Designing an antibody Fv against a MarR family regulator

The target is a MarR family transcriptional regulator from Pseudonocardiaceae, possibly a single domain of it.

Target sequence: MTASTLSHRDVEFLKAVADGRVELTASSEPHVYVDGLSCCDQFGARLLIHAGLVRRVPGNGSRIPAKLTDAGRDAIR

Starting Fv, numbered sequentially along each chain: VH: EVQLVESGGGLVQPGGSLRLSCAASGFTLSLWFIHWVRQAPGKGLEWVGWIFLRMDKADYADSVKGRFTISADTSKNTAYLQMNSLRAEDTAVYYCARQDLPVLYWGQGTLVTVSS VL: DIQMTQSPSSLSASVGDRVTITCRASQDIDDVLAWYQQKPGKAPKLLIYSADSLESGVPSRFSGSGSGTDFTLTISSLQPEDFATYYCQQGESTRFTFGQGTKVEIK

A model of the two together, with the target as the first chain:
Amino acid sequence: MTASTLSHRDVEFLKAVADGRVELTASSEPHVYVDGLSCCDQFGARLLIHAGLVRRVPGNGSRIPAKLTDAGRDAIR
Amino acid sequence: EVQLVESGGGLVQPGGSLRLSCAASGFTLSLWFIHWVRQAPGKGLEWVGWIFLRMDKADYADSVKGRFTISADTSKNTAYLQMNSLRAEDTAVYYCARQDLPVLYWGQGTLVTVSS
Amino acid sequence: DIQMTQSPSSLSASVGDRVTITCRASQDIDDVLAWYQQKPGKAPKLLIYSADSLESGVPSRFSGSGSGTDFTLTISSLQPEDFATYYCQQGESTRFTFGQGTKVEIK
């Protein structure tokens, strides 16, 4: 367990990103999909994205794969 | 409205210590990476370090590691930069900044002068 | 750490001129590059994020381009309030680094 204040739900979301299961829409306030379904905690997911733990893979499309940043990978180690 | 206000700058002798404050308003400081960036007179911008309380972590530029410590007080929504063993080359305006995505939103800065 | 090299270090231009500033990263940073404007005695102000996206409230005469290692900030028609120093910043690493700055002066 890391010494962070990230919740279990936050960590599970980050793990889903690491597994390639998360997609984002192309806006500055993206809609978040996990396994093709709308994420039930859009606010929590967006907070992790804006904090800099998750970003979009550069590319085209209405839904773009997400990846972990270095900080995001560190958060689930 | 998001604001950051630095304070605590001043004149200090080499080898001395100083603590800077970064008071945040309009957002919860503990949810974001908070960076310190400095700018020596007439020079460019130099990243100093960051703190991210959600991971209980901080990181520092090699030039300050071991001498500077970043901390925060969530009850005051304030971050701090403790500067020890100060040198003349630490003379700069010190900014705190909130990271949103990989970009920075800056405070107004506070001047630290290290001189005999 | 990722090194950022800006060019030119300074330039002189007249109101109405088109101004181009370049920034080169020492390694691929995708599109994770920001541009800031700084006036004397003031904090840097964000202009462009993600290489080419305009920050809210920034005039449309500012634009950015590039990806990978080579990036450009363009001011299409220089205005009196644009005389300032400009910095690029990479955010691919959390250990942010900045270009050395480009001072834009009135001719």

All structures and outcomes here are computational: a prediction, not an assay, decides how each mutant is judged.

1. VH L53F ranks far worse than the starting design, which remains the template. The CDR-H2 leucine only grazes T5 in the target's N-terminal loop, and with phenylalanine no reliable complex is predicted. So faint a contact does not explain the drop, though a rigid aromatic ring may be hard to accommodate here.

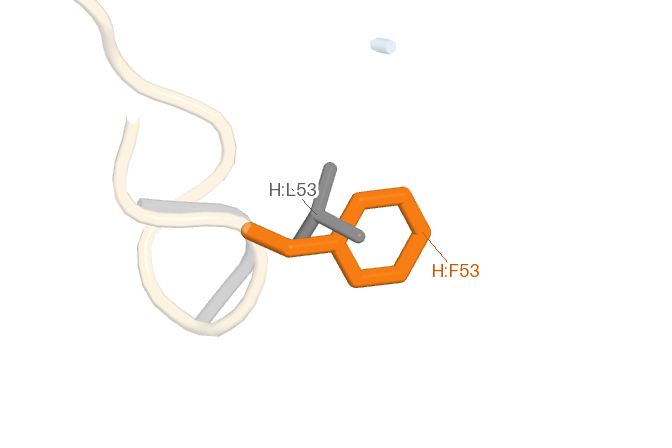
VH L53F, with no target residue near enough to draw; close-ups show the old side chain in gray, the new one in orange and target residues in blue. Throughout, dashed lines are the polar contacts of just the one model drawn; the text counts only contacts that most of the models share.

2. VL T94L is much inferior by the score and is discarded. T94, in CDR-L3, brushes the helical target residue A71, whereas the leucine mutant has no dependable binding mode. Leucine is larger and lacks the hydroxyl, so either crowding or lost polarity could be responsible.

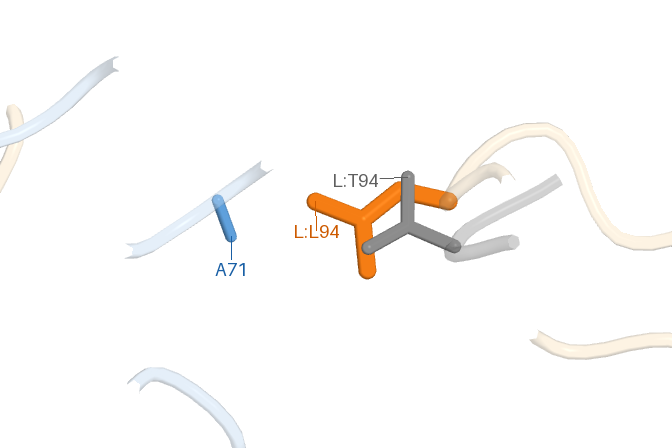
VL T94L beside target A71.

3. With VH D100K, computed binding goes up, and the mutant becomes the template. The CDR-H3 aspartate hydrogen bonds to target H50, while the lysine packs against that residue instead. Its long methylene chain may suit the histidine ring better than a short carboxylate does, although the reversal of charge could also contribute.

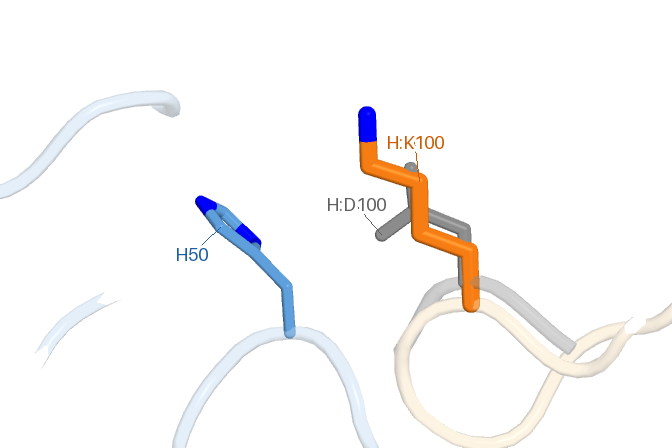
VH D100K beside target H50.

4. VH F52Y is expected to hurt binding, so the template stands. F52, in CDR-H2, rests on target A51 and L53, and tyrosine keeps only A51. Nearby, VH W32 loses target A51, and VH F33 loses target L53 and A71. New contacts do not compensate: VH M55 reaches target L53, VH Q99 hydrogen bonds to the target H50 backbone, and VH K100 forms a salt bridge with target E29. The added hydroxyl probably unsettles a closely fitted hydrophobic cluster.

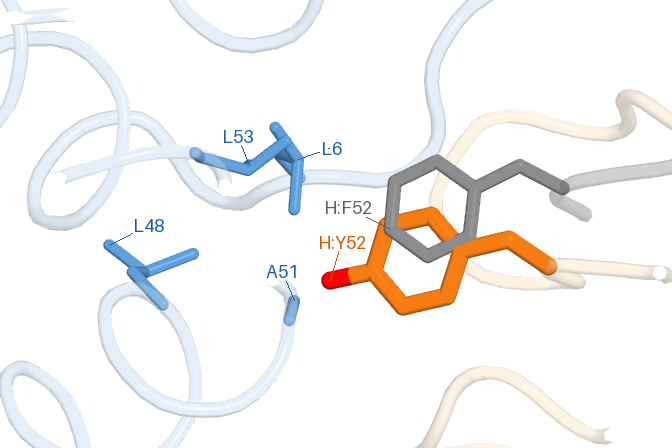
VH F52Y with target L6, L48, A51 and L53.

5. VL D30E ranks better and is carried into the template. In this CDR-L1 position, both acids form salt bridges with the target's strand residues R55 and K67 and pack against its P58. The contacts alone therefore do not account for the gain. Glutamate's extra methylene may let the carboxylate meet the two positive groups with less strain.

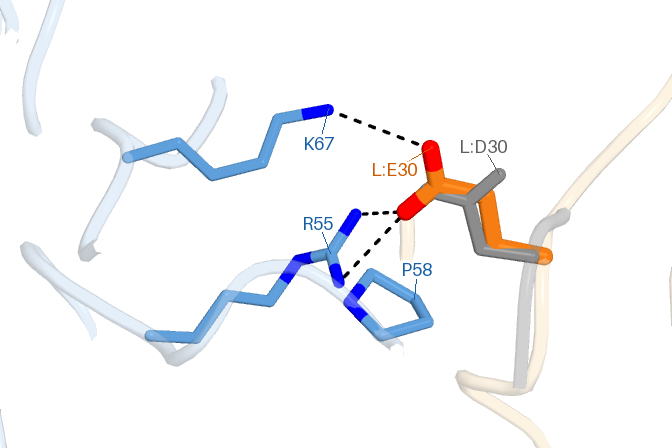
VL D30E with target R55, P58 and K67.

6. Computed binding goes down sharply with VH F52H, which is rejected. Phenylalanine covers target A51 and L53, but histidine yields no trustworthy docked structure. Together with the tyrosine result, this suggests that a ring is not enough and that these aliphatic residues favor a nonpolar partner.

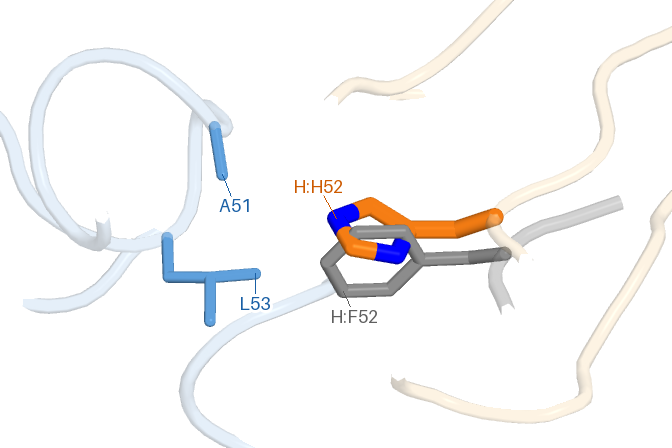
VH F52H with target A51 and L53.

7. VH R54Y is far inferior by the score, leaving the template unchanged. This CDR-H2 arginine forms a salt bridge with target D10, hydrogen bonds to the backbone of target S4, and packs on S4 and L6. Its own backbone also pairs with that of target L6. With tyrosine, the complex cannot be placed with confidence. A neutral ring cannot replace the charge pair, and the hold on the target's N-terminal segment probably suffers.

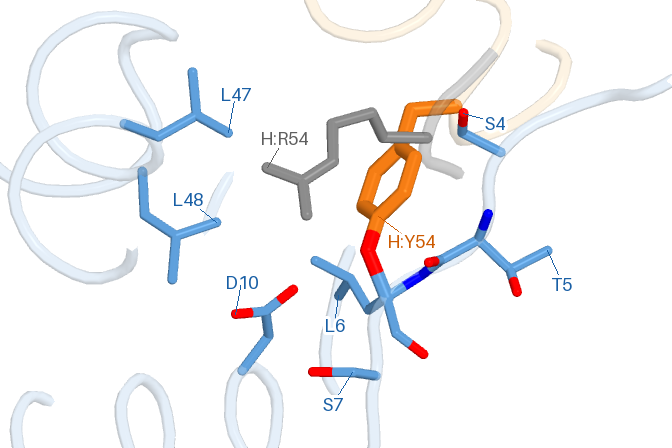
VH R54Y with target S4, T5, L6, S7, D10, L47 and L48.

8. VH K100N ranks worse, and lysine stays. Where the lysine lies against target H50, asparagine hardly reaches it. Both short side chains tried here, aspartate and asparagine, trail lysine, which is consistent with a preference for length, positive charge or both.

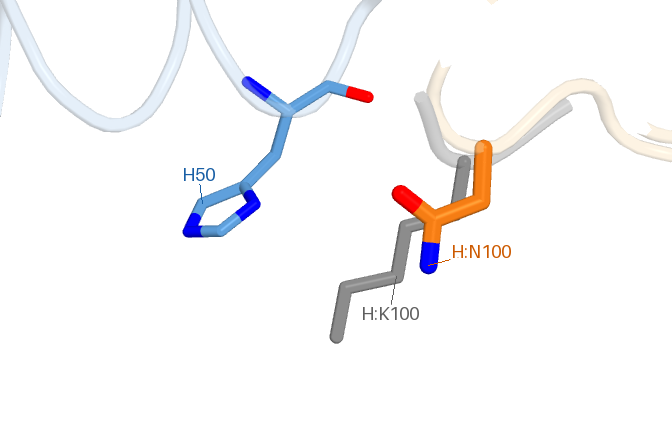
VH K100N beside target H50.

9. VH F52T is expected to hurt binding badly and is set aside. The packing on target A51 and L53 gives way to an uncertain placement of the whole Fv. Threonine is small and polar, and presumably cannot cover that patch. Like tyrosine and histidine, it brings a polar group to a position that seems to favor none.

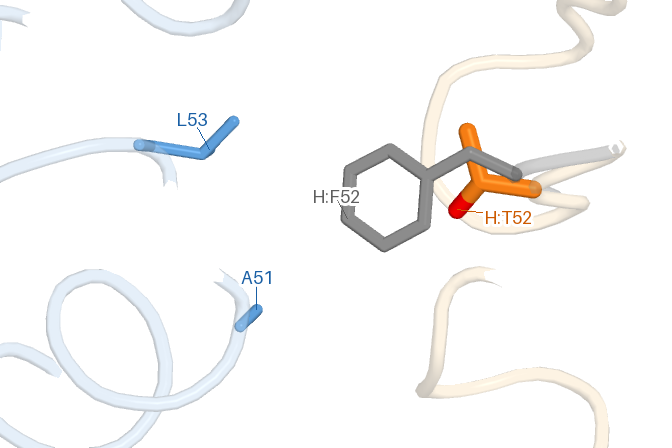
VH F52T, laid onto the template's pose, with target A51 and L53.

10. VL D31A lowers computed binding, so the aspartate is retained. D31, in CDR-L1, sits at the fringe of target R55 and P58, and alanine makes no consistent contact with the target. Charges attract over a distance, so the aspartate may help near R55 even without a salt bridge.

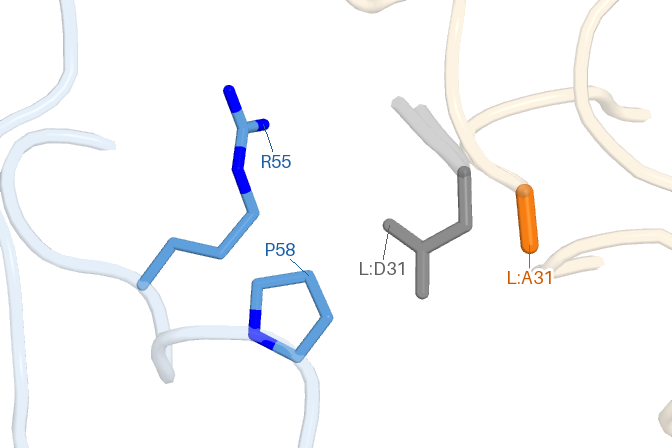
VL D31A with target R55 and P58.

11. VH L53Y ranks much worse and is not kept. The leucine lightly touches target S4 and T5, and tyrosine grazes only T5. Neighboring VH R54 trades its side-chain hydrogen bond to the target S4 backbone for bonds from its own backbone to S4 and T5, while VH K100 loses its packing on target H50. As with phenylalanine, a ring seems to fit poorly, here perhaps by shifting how CDR-H2 meets the target's N-terminus.

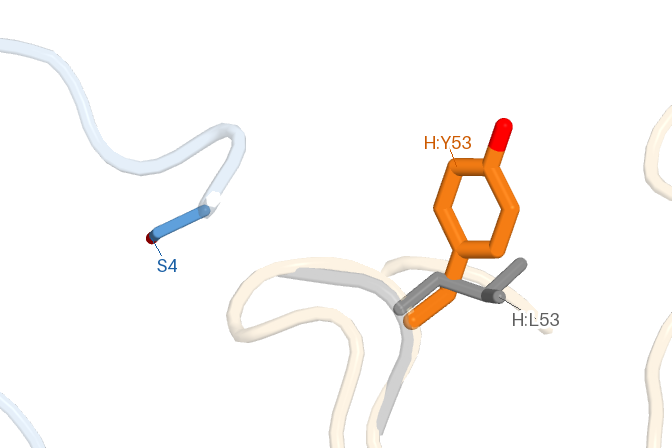
VH L53Y beside target S4.

12. VL S93G is greatly inferior by the score and is dropped. The CDR-L3 serine has just a glancing contact with target D70, yet the glycine mutant gives no credible pose. That contact seems too slight to explain the result. Glycine may instead loosen the loop, which also carries VL E92, a salt-bridge partner of target R55.

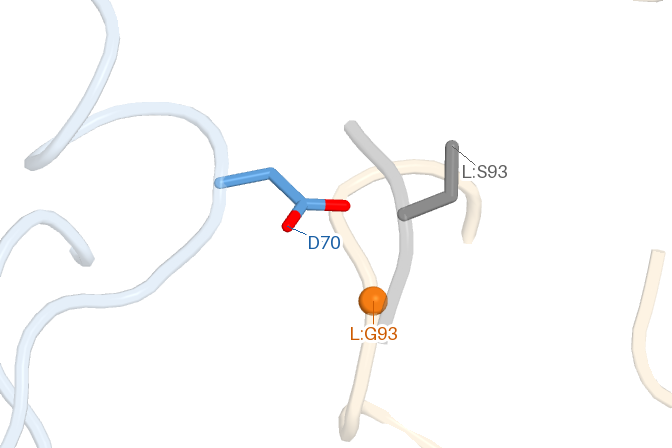
VL S93G beside target D70.

13. VH L101E is expected to help binding and becomes the new template. The CDR-H3 leucine packs on target I49 and H50 and makes a backbone-to-backbone hydrogen bond with H50. Glutamate gives up I49, keeps both contacts with H50 and adds a second hydrogen bond to it. Elsewhere, VH L53 now packs on target A3, and VH K100 no longer packs on H50. The new bond plausibly outweighs the lost packing, since a carboxylate is a good partner for histidine.

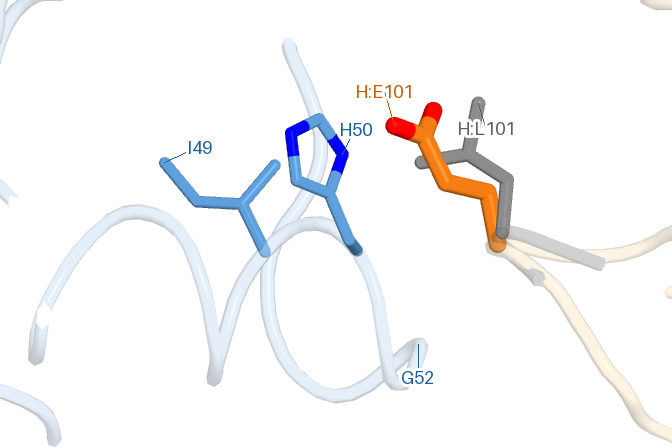
VH L101E with target I49, H50 and G52.

14. With VH Q99S, computed binding goes down steeply, and the template keeps glutamine. Q99, in CDR-H3, skims target H50, A51 and G52, while serine skims only H50. VH E101 loses its added hydrogen bond to H50, and VL E30 loses its salt bridge with target R55. VH F33 moves from target A71 to A51 and L53, and VH K100 pairs with target E29. These scattered shifts suggest that glutamine helps position the surrounding loops.

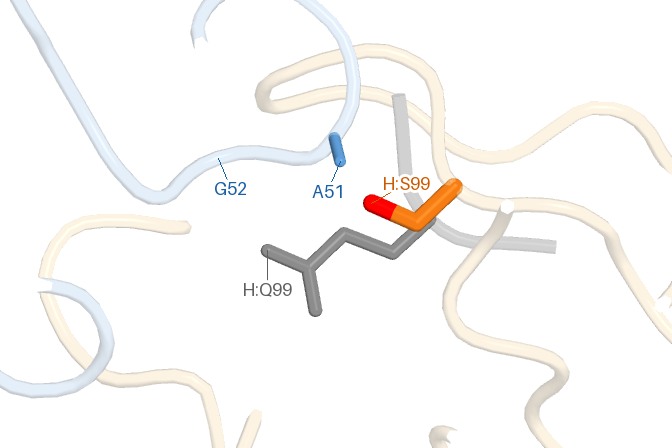
VH Q99S with target A51 and G52.

15. VL T94W ranks far below the template and is rejected. By now the threonine packs against target D70 and A71, and replacing it with tryptophan leaves no convincing complex. Both larger hydrophobic residues tried here fare badly, which suggests limited room against this helix or a need for the hydroxyl.

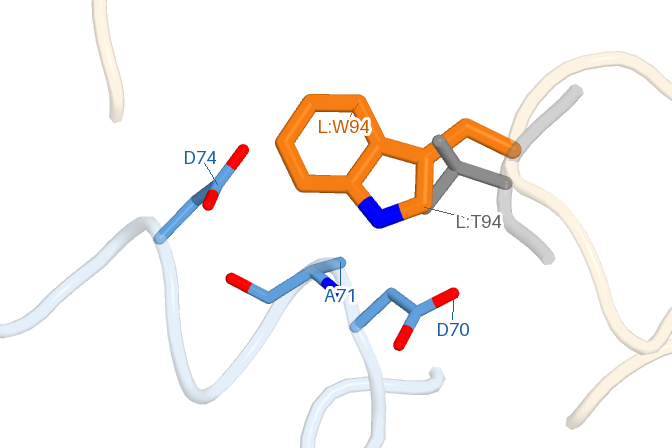
VL T94W with target D70, A71 and D74.

16. VH L53P is inferior by the score, so leucine remains. The leucine packs on target A3, whereas proline only brushes target T5. New packing of VH F33 on target L53 and of VH M55 on target L6 does not make up the difference. Proline's short reach and constrained backbone may suit this loop less well, though it costs less than either aromatic residue did against its own template.

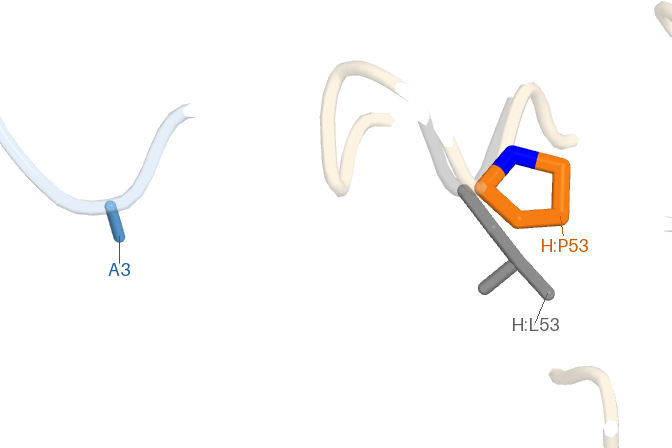
VH L53P beside target A3.

The best design is the template from mutant 13, combining VH D100K/L101E with VL D30E. It ranks far better than the starting Fv, and its interface is predicted with confidence.

Final Fv: VH: EVQLVESGGGLVQPGGSLRLSCAASGFTLSLWFIHWVRQAPGKGLEWVGWIFLRMDKADYADSVKGRFTISADTSKNTAYLQMNSLRAEDTAVYYCARQKEPVLYWGQGTLVTVSS VL: DIQMTQSPSSLSASVGDRVTITCRASQDIEDVLAWYQQKPGKAPKLLIYSADSLESGVPSRFSGSGSGTDFTLTISSLQPEDFATYYCQQGESTRFTFGQGTKVEIK

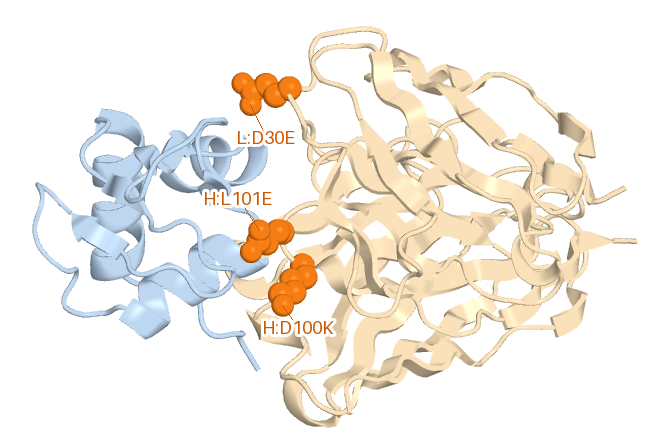
The final complex, with the target in pale blue, the Fv in pale orange and side chains that differ from the start as orange spheres.

For this target, the predictions favor a hydrophobic center bordered by matched charges. At the center, VH L31, W32, F33 and F52 cover target L47, H50, A51, L53 and A71. Of these binder positions only VH 52 is varied, and it prefers phenylalanine to each more polar alternative. Beside target H50, the favored residues are a hydrogen-bonding glutamate at VH 101 and lysine at VH 100, although the lysine has no steady contact in the final model.

At the edges, the predictions favor arginine at VH 54 for target D10, and acids around target R55 and K67, with glutamate at VL 30 and aspartate at VL 31. VL E92 also pairs with target R55, and VH M55 and K57 engage target D74, but these positions are untested.

The changes to avoid, by these predictions, are aromatic rings or proline at VH 53, bulky hydrophobic residues at VL 94, and trimming VH Q99 or VL S93. Even residues that hardly touch the target can be costly to replace.